Engineer: The target is the epsilon chain of chloroplast ATP synthase. Where does the binder sit on it?

Analyst: On a patch of strands and adjoining loops, with both hydrophobic and charged side chains.

Engineer: The target sequence is MSIHISIIAPDRTVWDANAEEVILPSSTGQLGILKGHAPLLTALDIGVMRVRVDRDWTPIVLLGGFAEIENDELTILVNGAEEASQIDRDQAQRDLEEMTVKFNEATTNKERIEATQNLRKARARLQAVSA

The starting design, an 82-residue minibinder, is SEEELKKFRELIKELKEYVKLFSEKPDKALYLEELRKDSQEFIKLFQEFINGEKDAEETIEEMKEAIRRIRKIVEELEKLEQ

Backbone model:
């Protein structure tokens, strides 16, 4: 028996499949979800979600949002999602280097907030392909 | 409250259905950035509520407004299918 997962980006459904286990980048830490999980609503950070079918884990980068679980239906609404298979490792490495430079160059509070979020995204993307 | 949670779940279900309908429209490119903006606002509002930054009543009303704008986008795309 499994959980049904829907990952909804602003303009499309990114993922619609069954899984046995999900680990979410919740604002309060890693959150594991198995069949029979109690109803829950939680905010999600920019980070890596991991989905297990049998013994196989699939990393998915989430760009922040929220998750809702009820009756083994997991709905994830996020600003963006990117499966690890869609990420080029060399590009992810170059993006991280670029965002690190931009973070070091940020001068205003707004620029620092934006650069921090972009840096977290770049780190998550590299983390997803470095498993 | 349970009534407020039910309203949030209904709004989440509406967004899911409208995003699915949008993704199926042949002319969706015309409204892509507008839909993204409204969907992102919906997500941001609910995150603020979960984090305790907004009360439920205010959040529900603002999420309904985002849904109204999204509904109009889908309706405009449906007119183009005629």
């Amino acid at each position: 028996m499994s959980i049904h997962i829907s990952i909804i980006a602003p303009d499309r459904t990114v993922w619609d499949a069954n899984a046995e286990e999900v680990i979410l980048p919740s604002s309060t830490g890693q959150l594991g979800i198995l069949k029979g999980h109690a109803p829950l609503l939680t905010a999600l950070d920019i980070g890596v979600m991991r989905v297990r079918v049998d013994r196989d884990w699939t990393p998915i980068v989430l760009l922040g949002g929220f998750a809702e679980i009820e009756n083994d239906e997991l709905t994830i609404l996020v600003n963006g999602a990117e499966e690890a298979s869609q990420i080029d490792r060399d590009q992810a490495q170059r993006d991280l280097e670029e965002m690190t430079v931009k973070f070091n160059e940020a001068t205003t509070n707004k620029e620092r907030i934006e650069a921090t979020q972009n840096l977290r995204k770049a780190r998550a993307r590299l983390q997803a392909v470095s498993a | 409250s349970e009534e407020e949670l039910k309203k949030f779940r209904e709004l989440i279900k509406e967004l899911k259905e409208y995003v699915k309908l949008f993704s199926e429209k042949p002319d969706k490119a015309l409204y892509l950035e507008e839909l993204r903006k409204d969907s992102q606002e919906f997500i941001k509002l609910f995150q603020e509520f979960i984090n305790g930054e907004k009360d439920a009543e205010e959040t529900i009303e603002e999420m309904k407004e985002a849904i109204r704008r999204i509904r109009k986008i889908v309706e405009e795309l449906e007119k183009l299918e005629q």

Analyst: Its first two helices form the interface. All structures and binding effects here are predictions and may be mistaken. Each candidate is compared with the template, the best design so far.

Engineer: Take L35Q+Q47E+I50M. In the binder's second helix, L35 touches target D11, Q47 hydrogen-bonds to the target's G65 backbone, and I50 rests on target T42, A43 and F66. Is binding preserved?

Analyst: No, predicted binding is greatly reduced, with no reliable placement on the target. Glutamate cannot donate a hydrogen bond as glutamine can, which may matter, but no substitution can be singled out.

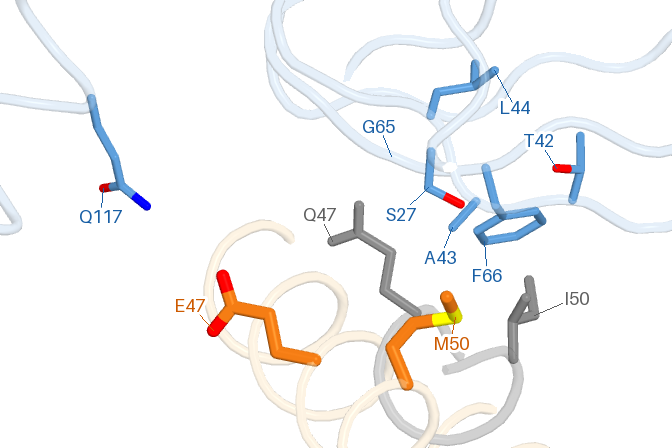
Q47E and I50M overlaid on the template near target T42, A43, G65 and F66, with old side chains gray, new ones orange and target residues blue. Each close-up shows one of several predicted models, with close polar atoms joined by dashes; the description keeps to bonds found in a majority of the models.

Engineer: In K16R+Q40K, first-helix K16 hydrogen-bonds to target S6 and touches I8, while Q40 meets target P10. Is binding lower or higher?

Analyst: Far lower, by prediction, and the binding geometry is uncertain. Arginine's broad tip may fit poorly beside target S6, or the added charge at 40 may be responsible.

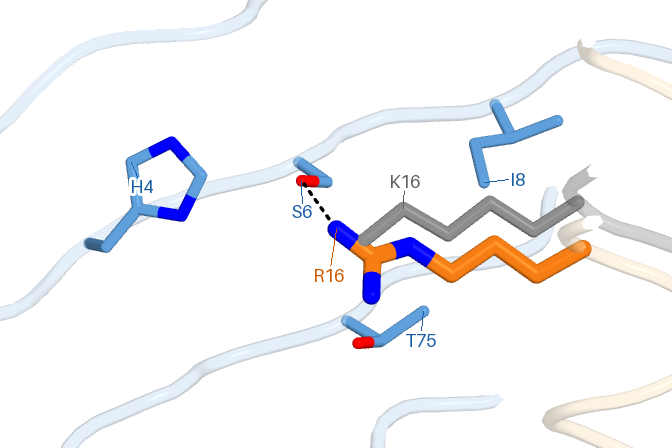
K16R with target H4, S6, I8 and T75.

Engineer: N51 only grazes target A43. Would N51V bind less well than the template?

Analyst: No, it is expected to bind about as well. Valine makes no lasting contact, so this edge position probably contributes little. The template stays.

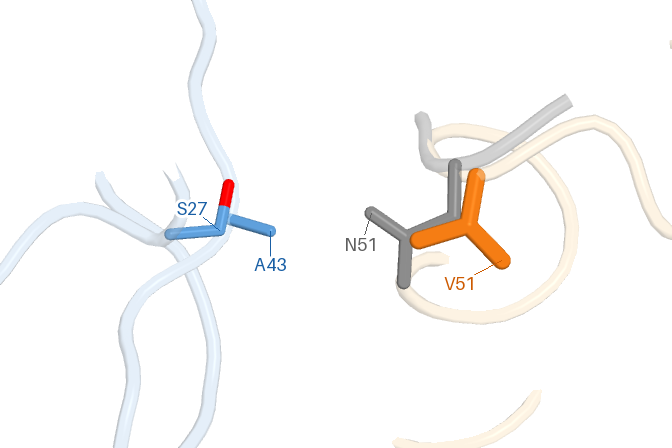
N51V with target S27 and A43.

Engineer: I50L changes the residue on target T42, A43 and F66. Is binding preserved?

Analyst: Preserved and improved in the prediction, so this becomes the template. Leucine keeps the same partners, and binder R9 now reaches target L41. Leucine branches farther from the backbone and suits helices better, which may ease the fit.

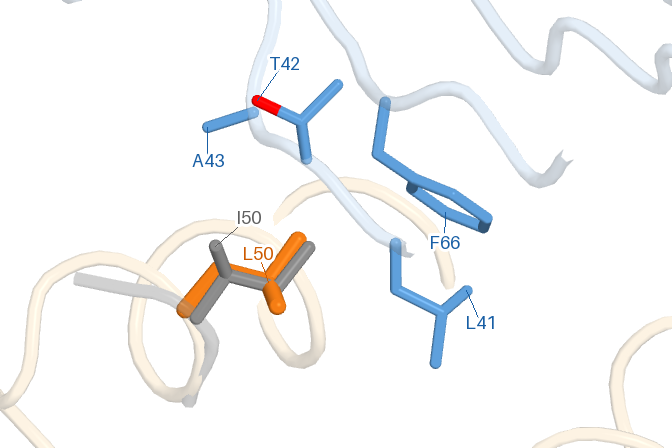
I50L with target L41, T42, A43 and F66.

Engineer: In L32K+L35M+V74I, both leucines touch target D11, while third-helix V74 has no regular target contact. Lower or higher?

Analyst: Predicted binding is higher, and all three carry forward. K32 and M35 still touch target D11, binder F22 joins them, and I74 stays off the interface. Lysine plausibly suits an acidic neighbor better than leucine, though the credit cannot be divided.

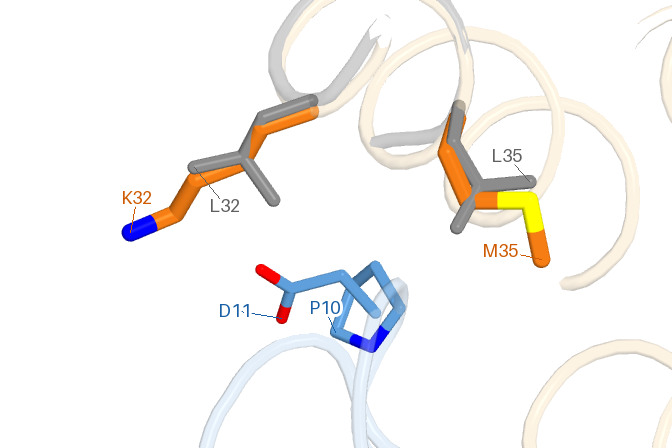
L35M and L32K with target P10 and D11.

Engineer: Consider V19R+S23G+R36M. V19 lies against target I8, D11 and R12, S23 touches target R12, and R36 covers target P10 and D11, forming a salt bridge with the latter. Would it bind less well?

Analyst: Yes, much less well in the model. R19 hydrogen-bonds to the target backbone at I8 and V78, G23 merely brushes target D11, and M36 keeps only P10. Binder K32 and M35 leave target D11, and S39 loses its hydrogen bond to the target's P10 backbone. The new bonds apparently cannot compensate for a loosened hold on that loop.

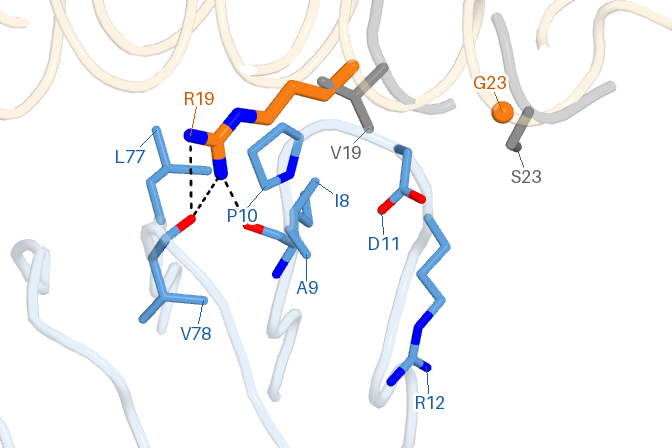
V19R and S23G with target I8, P10, D11, R12 and V78.

Engineer: R36Q alone replaces the arginine paired with target D11. Is binding preserved?

Analyst: Yes, predicted binding is essentially preserved, and the template stays. Glutamine still lies against target P10 and D11, suggesting that the salt bridge is dispensable.

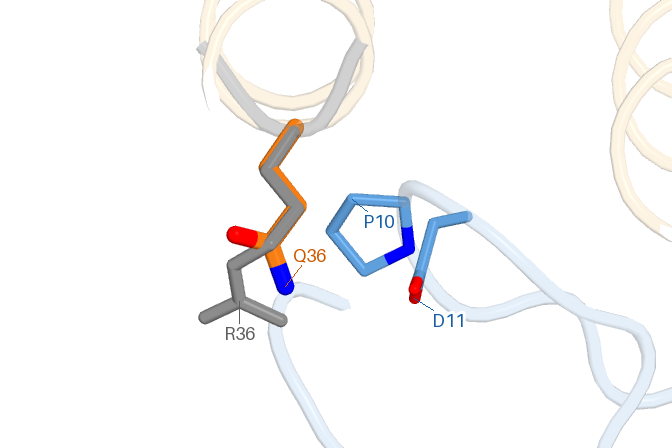
R36Q with target P10 and D11.

Engineer: In R9Y+Q40N+I43A, R9 forms salt bridges with target E68 and E70, Q40 touches target P10, and I43 sits on target F66, L77 and V78. Lower or higher?

Analyst: Computed binding is far lower, with no dependable bound arrangement. Tyrosine removes the charge pairing and alanine shrinks a central hydrophobic contact. Either could be costly, as could shortening residue 40.

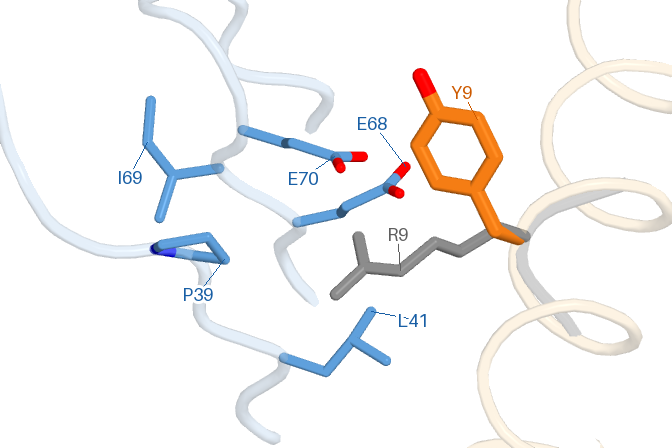
R9Y overlaid on the template near target L41, E68 and E70.

Engineer: V19I+R36Y+S39H changes V19 on target I8, D11 and R12, R36 on target P10 and D11, and S39, which hydrogen-bonds to the target's P10 backbone. Would it bind less well?

Analyst: Yes, far less well, as modelled. I19 keeps only target I8, Y36 has no stable partner, and H39 just skims target D11. Binder K32, M35 and Q40 also lose the loop, perhaps because the bulkier side chains push it away.

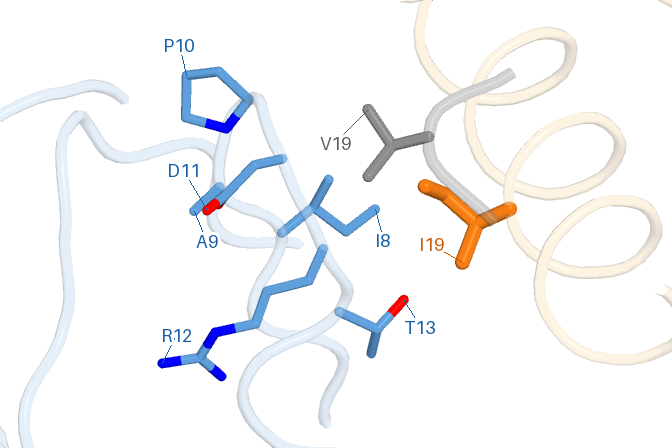
V19I with target I8, P10, D11 and R12.

Engineer: In I12V+R36E, I12 touches target F66, and R36 pairs with target D11. Is binding preserved?

Analyst: No, predicted binding is reduced. V12 touches target F66 and L77. E36 still meets target P10 and D11 but brings like charges together, and binder K32 loses D11. Repulsion is a likely cause, although the smaller valine may contribute.

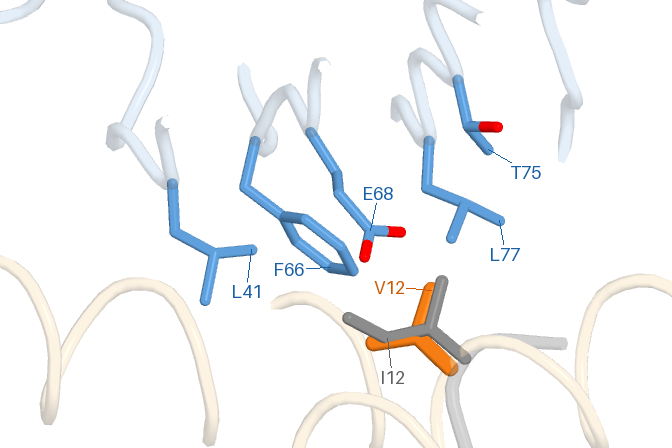
I12V with target F66, E68 and L77.

Engineer: R9N+L15I+F46Y alters R9 at target E68 and E70, L15 on target L77, and F46 on target L41 and F66. Lower or higher?

Analyst: Much lower in the prediction, and the binder's position is unclear. Losing the salt bridges could explain it, but so could a hydroxyl among hydrophobic residues or the changed branching at 15.

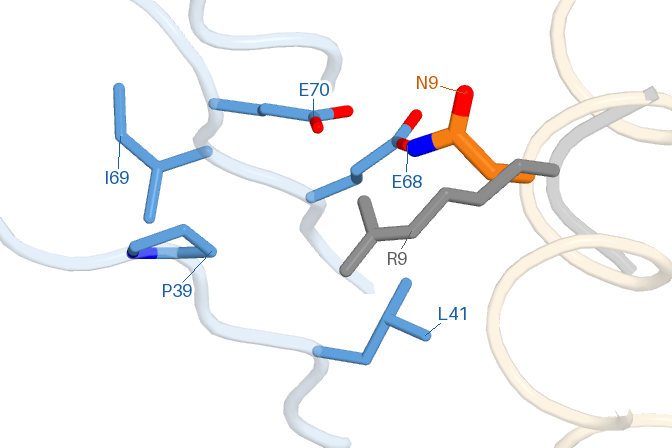
R9N overlaid on the template near target L41, E68 and E70.

Engineer: Q47 hydrogen-bonds to the target's G65 backbone. Would Q47F bind less well?

Analyst: Yes, it is predicted to bind less well. The ring lies against target A43 and G65 but cannot make that bond. The exposed backbone seems to prefer a polar partner.

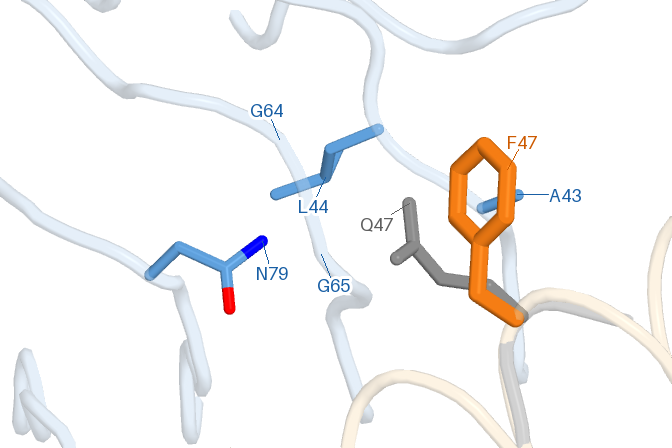
Q47F with target A43, G64 and G65.

Engineer: K16L replaces the lysine that bonds to target S6 and touches I8. Is binding preserved?

Analyst: No, modelled binding drops sharply. Leucine contacts target T75 and L77 instead, while binder V19 and M35 lose target D11 and the R36 salt bridge breaks. Lysine's reach and hydrogen bond may keep the whole interface aligned.

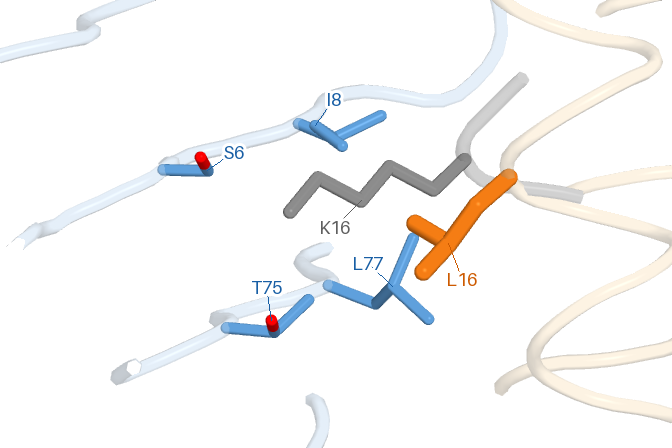
K16L with target S6, I8, T75 and L77.

Engineer: R36A changes the residue covering target P10 and D11. Lower or higher?

Analyst: Predicted binding is lower. Alanine hardly reaches target P10. Since glutamine is tolerated, the cost probably comes from lost packing more than lost charge.

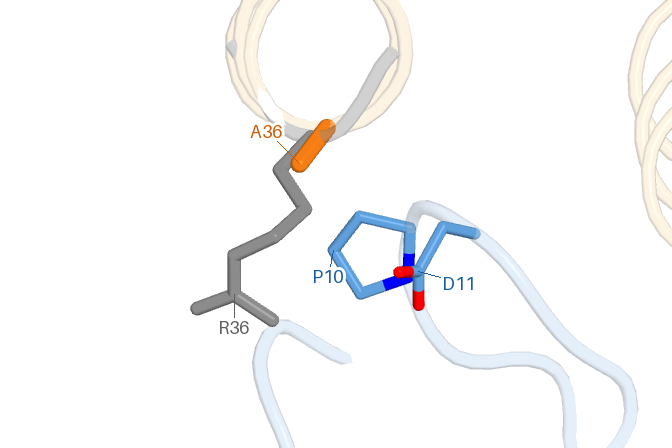
R36A with target P10 and D11.

Engineer: In K16E+S23Q+I43V, K16 bonds to target S6, S23 touches target R12, and I43 sits on target F66, L77 and V78. Would it bind less well?

Analyst: Yes, far less well by prediction, with no convincing docked structure. Given K16L, losing the lysine is a reasonable suspect, but the other substitutions are not cleared.

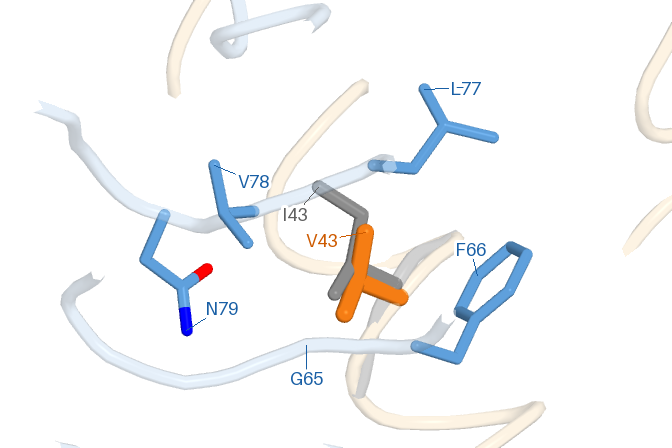
I43V overlaid on the template near target F66, L77 and V78.

Engineer: R36V+F46M changes R36 at target P10 and D11, and F46 on target L41 and F66. Is binding preserved?

Analyst: Preserved and improved, as computed, making this the template. V36 and M46 keep those partners, without the salt bridge. Binder I12 gains target E68, while binder K32 loses packing with target D11, and L50 with target F66. Valine may cover the loop adequately and flexible methionine may fit better, but neither is isolated.

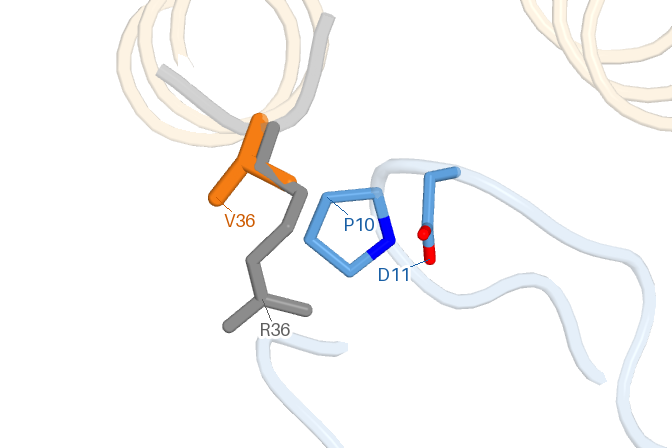
R36V with target P10 and D11.

Engineer: I43 nestles against target G65, F66, L77 and V78. Is binding lower or higher after I43W?

Analyst: Far lower in the model, which cannot place the binder with any certainty. Tryptophan is probably too large for this central spot.

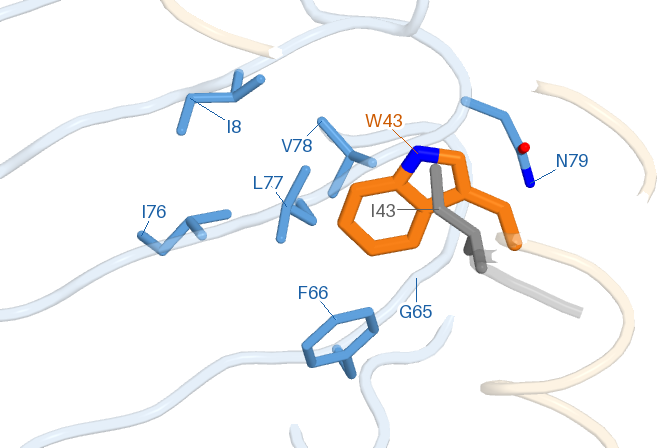
I43W overlaid on the template near target G65, F66, L77 and V78.

Engineer: In V36R+L50I, V36 touches target P10 and D11, and L50 touches target L41, T42 and A43. Would it bind less well?

Analyst: No, it is expected to bind about as well, so the template stays. I50 keeps those partners, R36 restores the salt bridge, and binder K32 packs against target D11 again. The substitutions could be neutral or could offset each other.

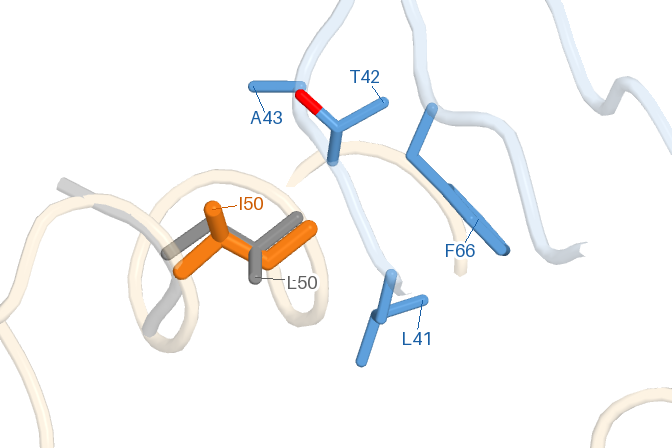
L50I with target L41, T42, A43 and F66.

Engineer: Which design is best overall, and what does this target want?

Analyst: The one carrying L32K+L35M+R36V+F46M+I50L+V74I. It is predicted to bind far better than the start, with a confidently modelled interface. Its sequence is SEEELKKFRELIKELKEYVKLFSEKPDKALYKEEMVKDSQEFIKLMQEFLNGEKDAEETIEEMKEAIRRIRKIIEELEKLEQ

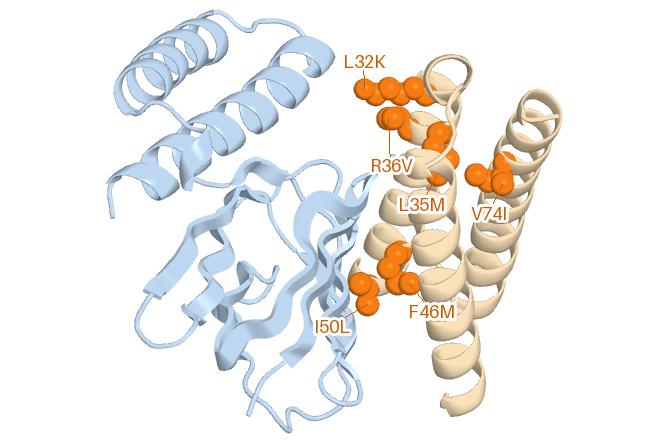
The final complex, with the target pale blue, the binder pale orange and side chains that differ from the start as orange spheres.

Analyst: The predictions favor moderately sized hydrophobic side chains over target L41, F66 and L77, supplied by binder I12, L15, I43 and M46, with L50 alongside. Around them, they favor binder K16 bonding to target S6, Q47 bonding to the target's G65 backbone, and probably R9 facing target E68 and E70.

At the target's P10 and D11 loop, they favor close packing from binder V19, M35 and residue 36, with S39 bonding to the backbone. Position 36 needs enough side chain to cover the loop but no positive charge, and binder K32 pairs with target D11 in the final model. They disfavor tryptophan at 43, leucine at 16, phenylalanine at 47 and alanine at 36, and less certainly, acidic or bulky replacements beside that loop.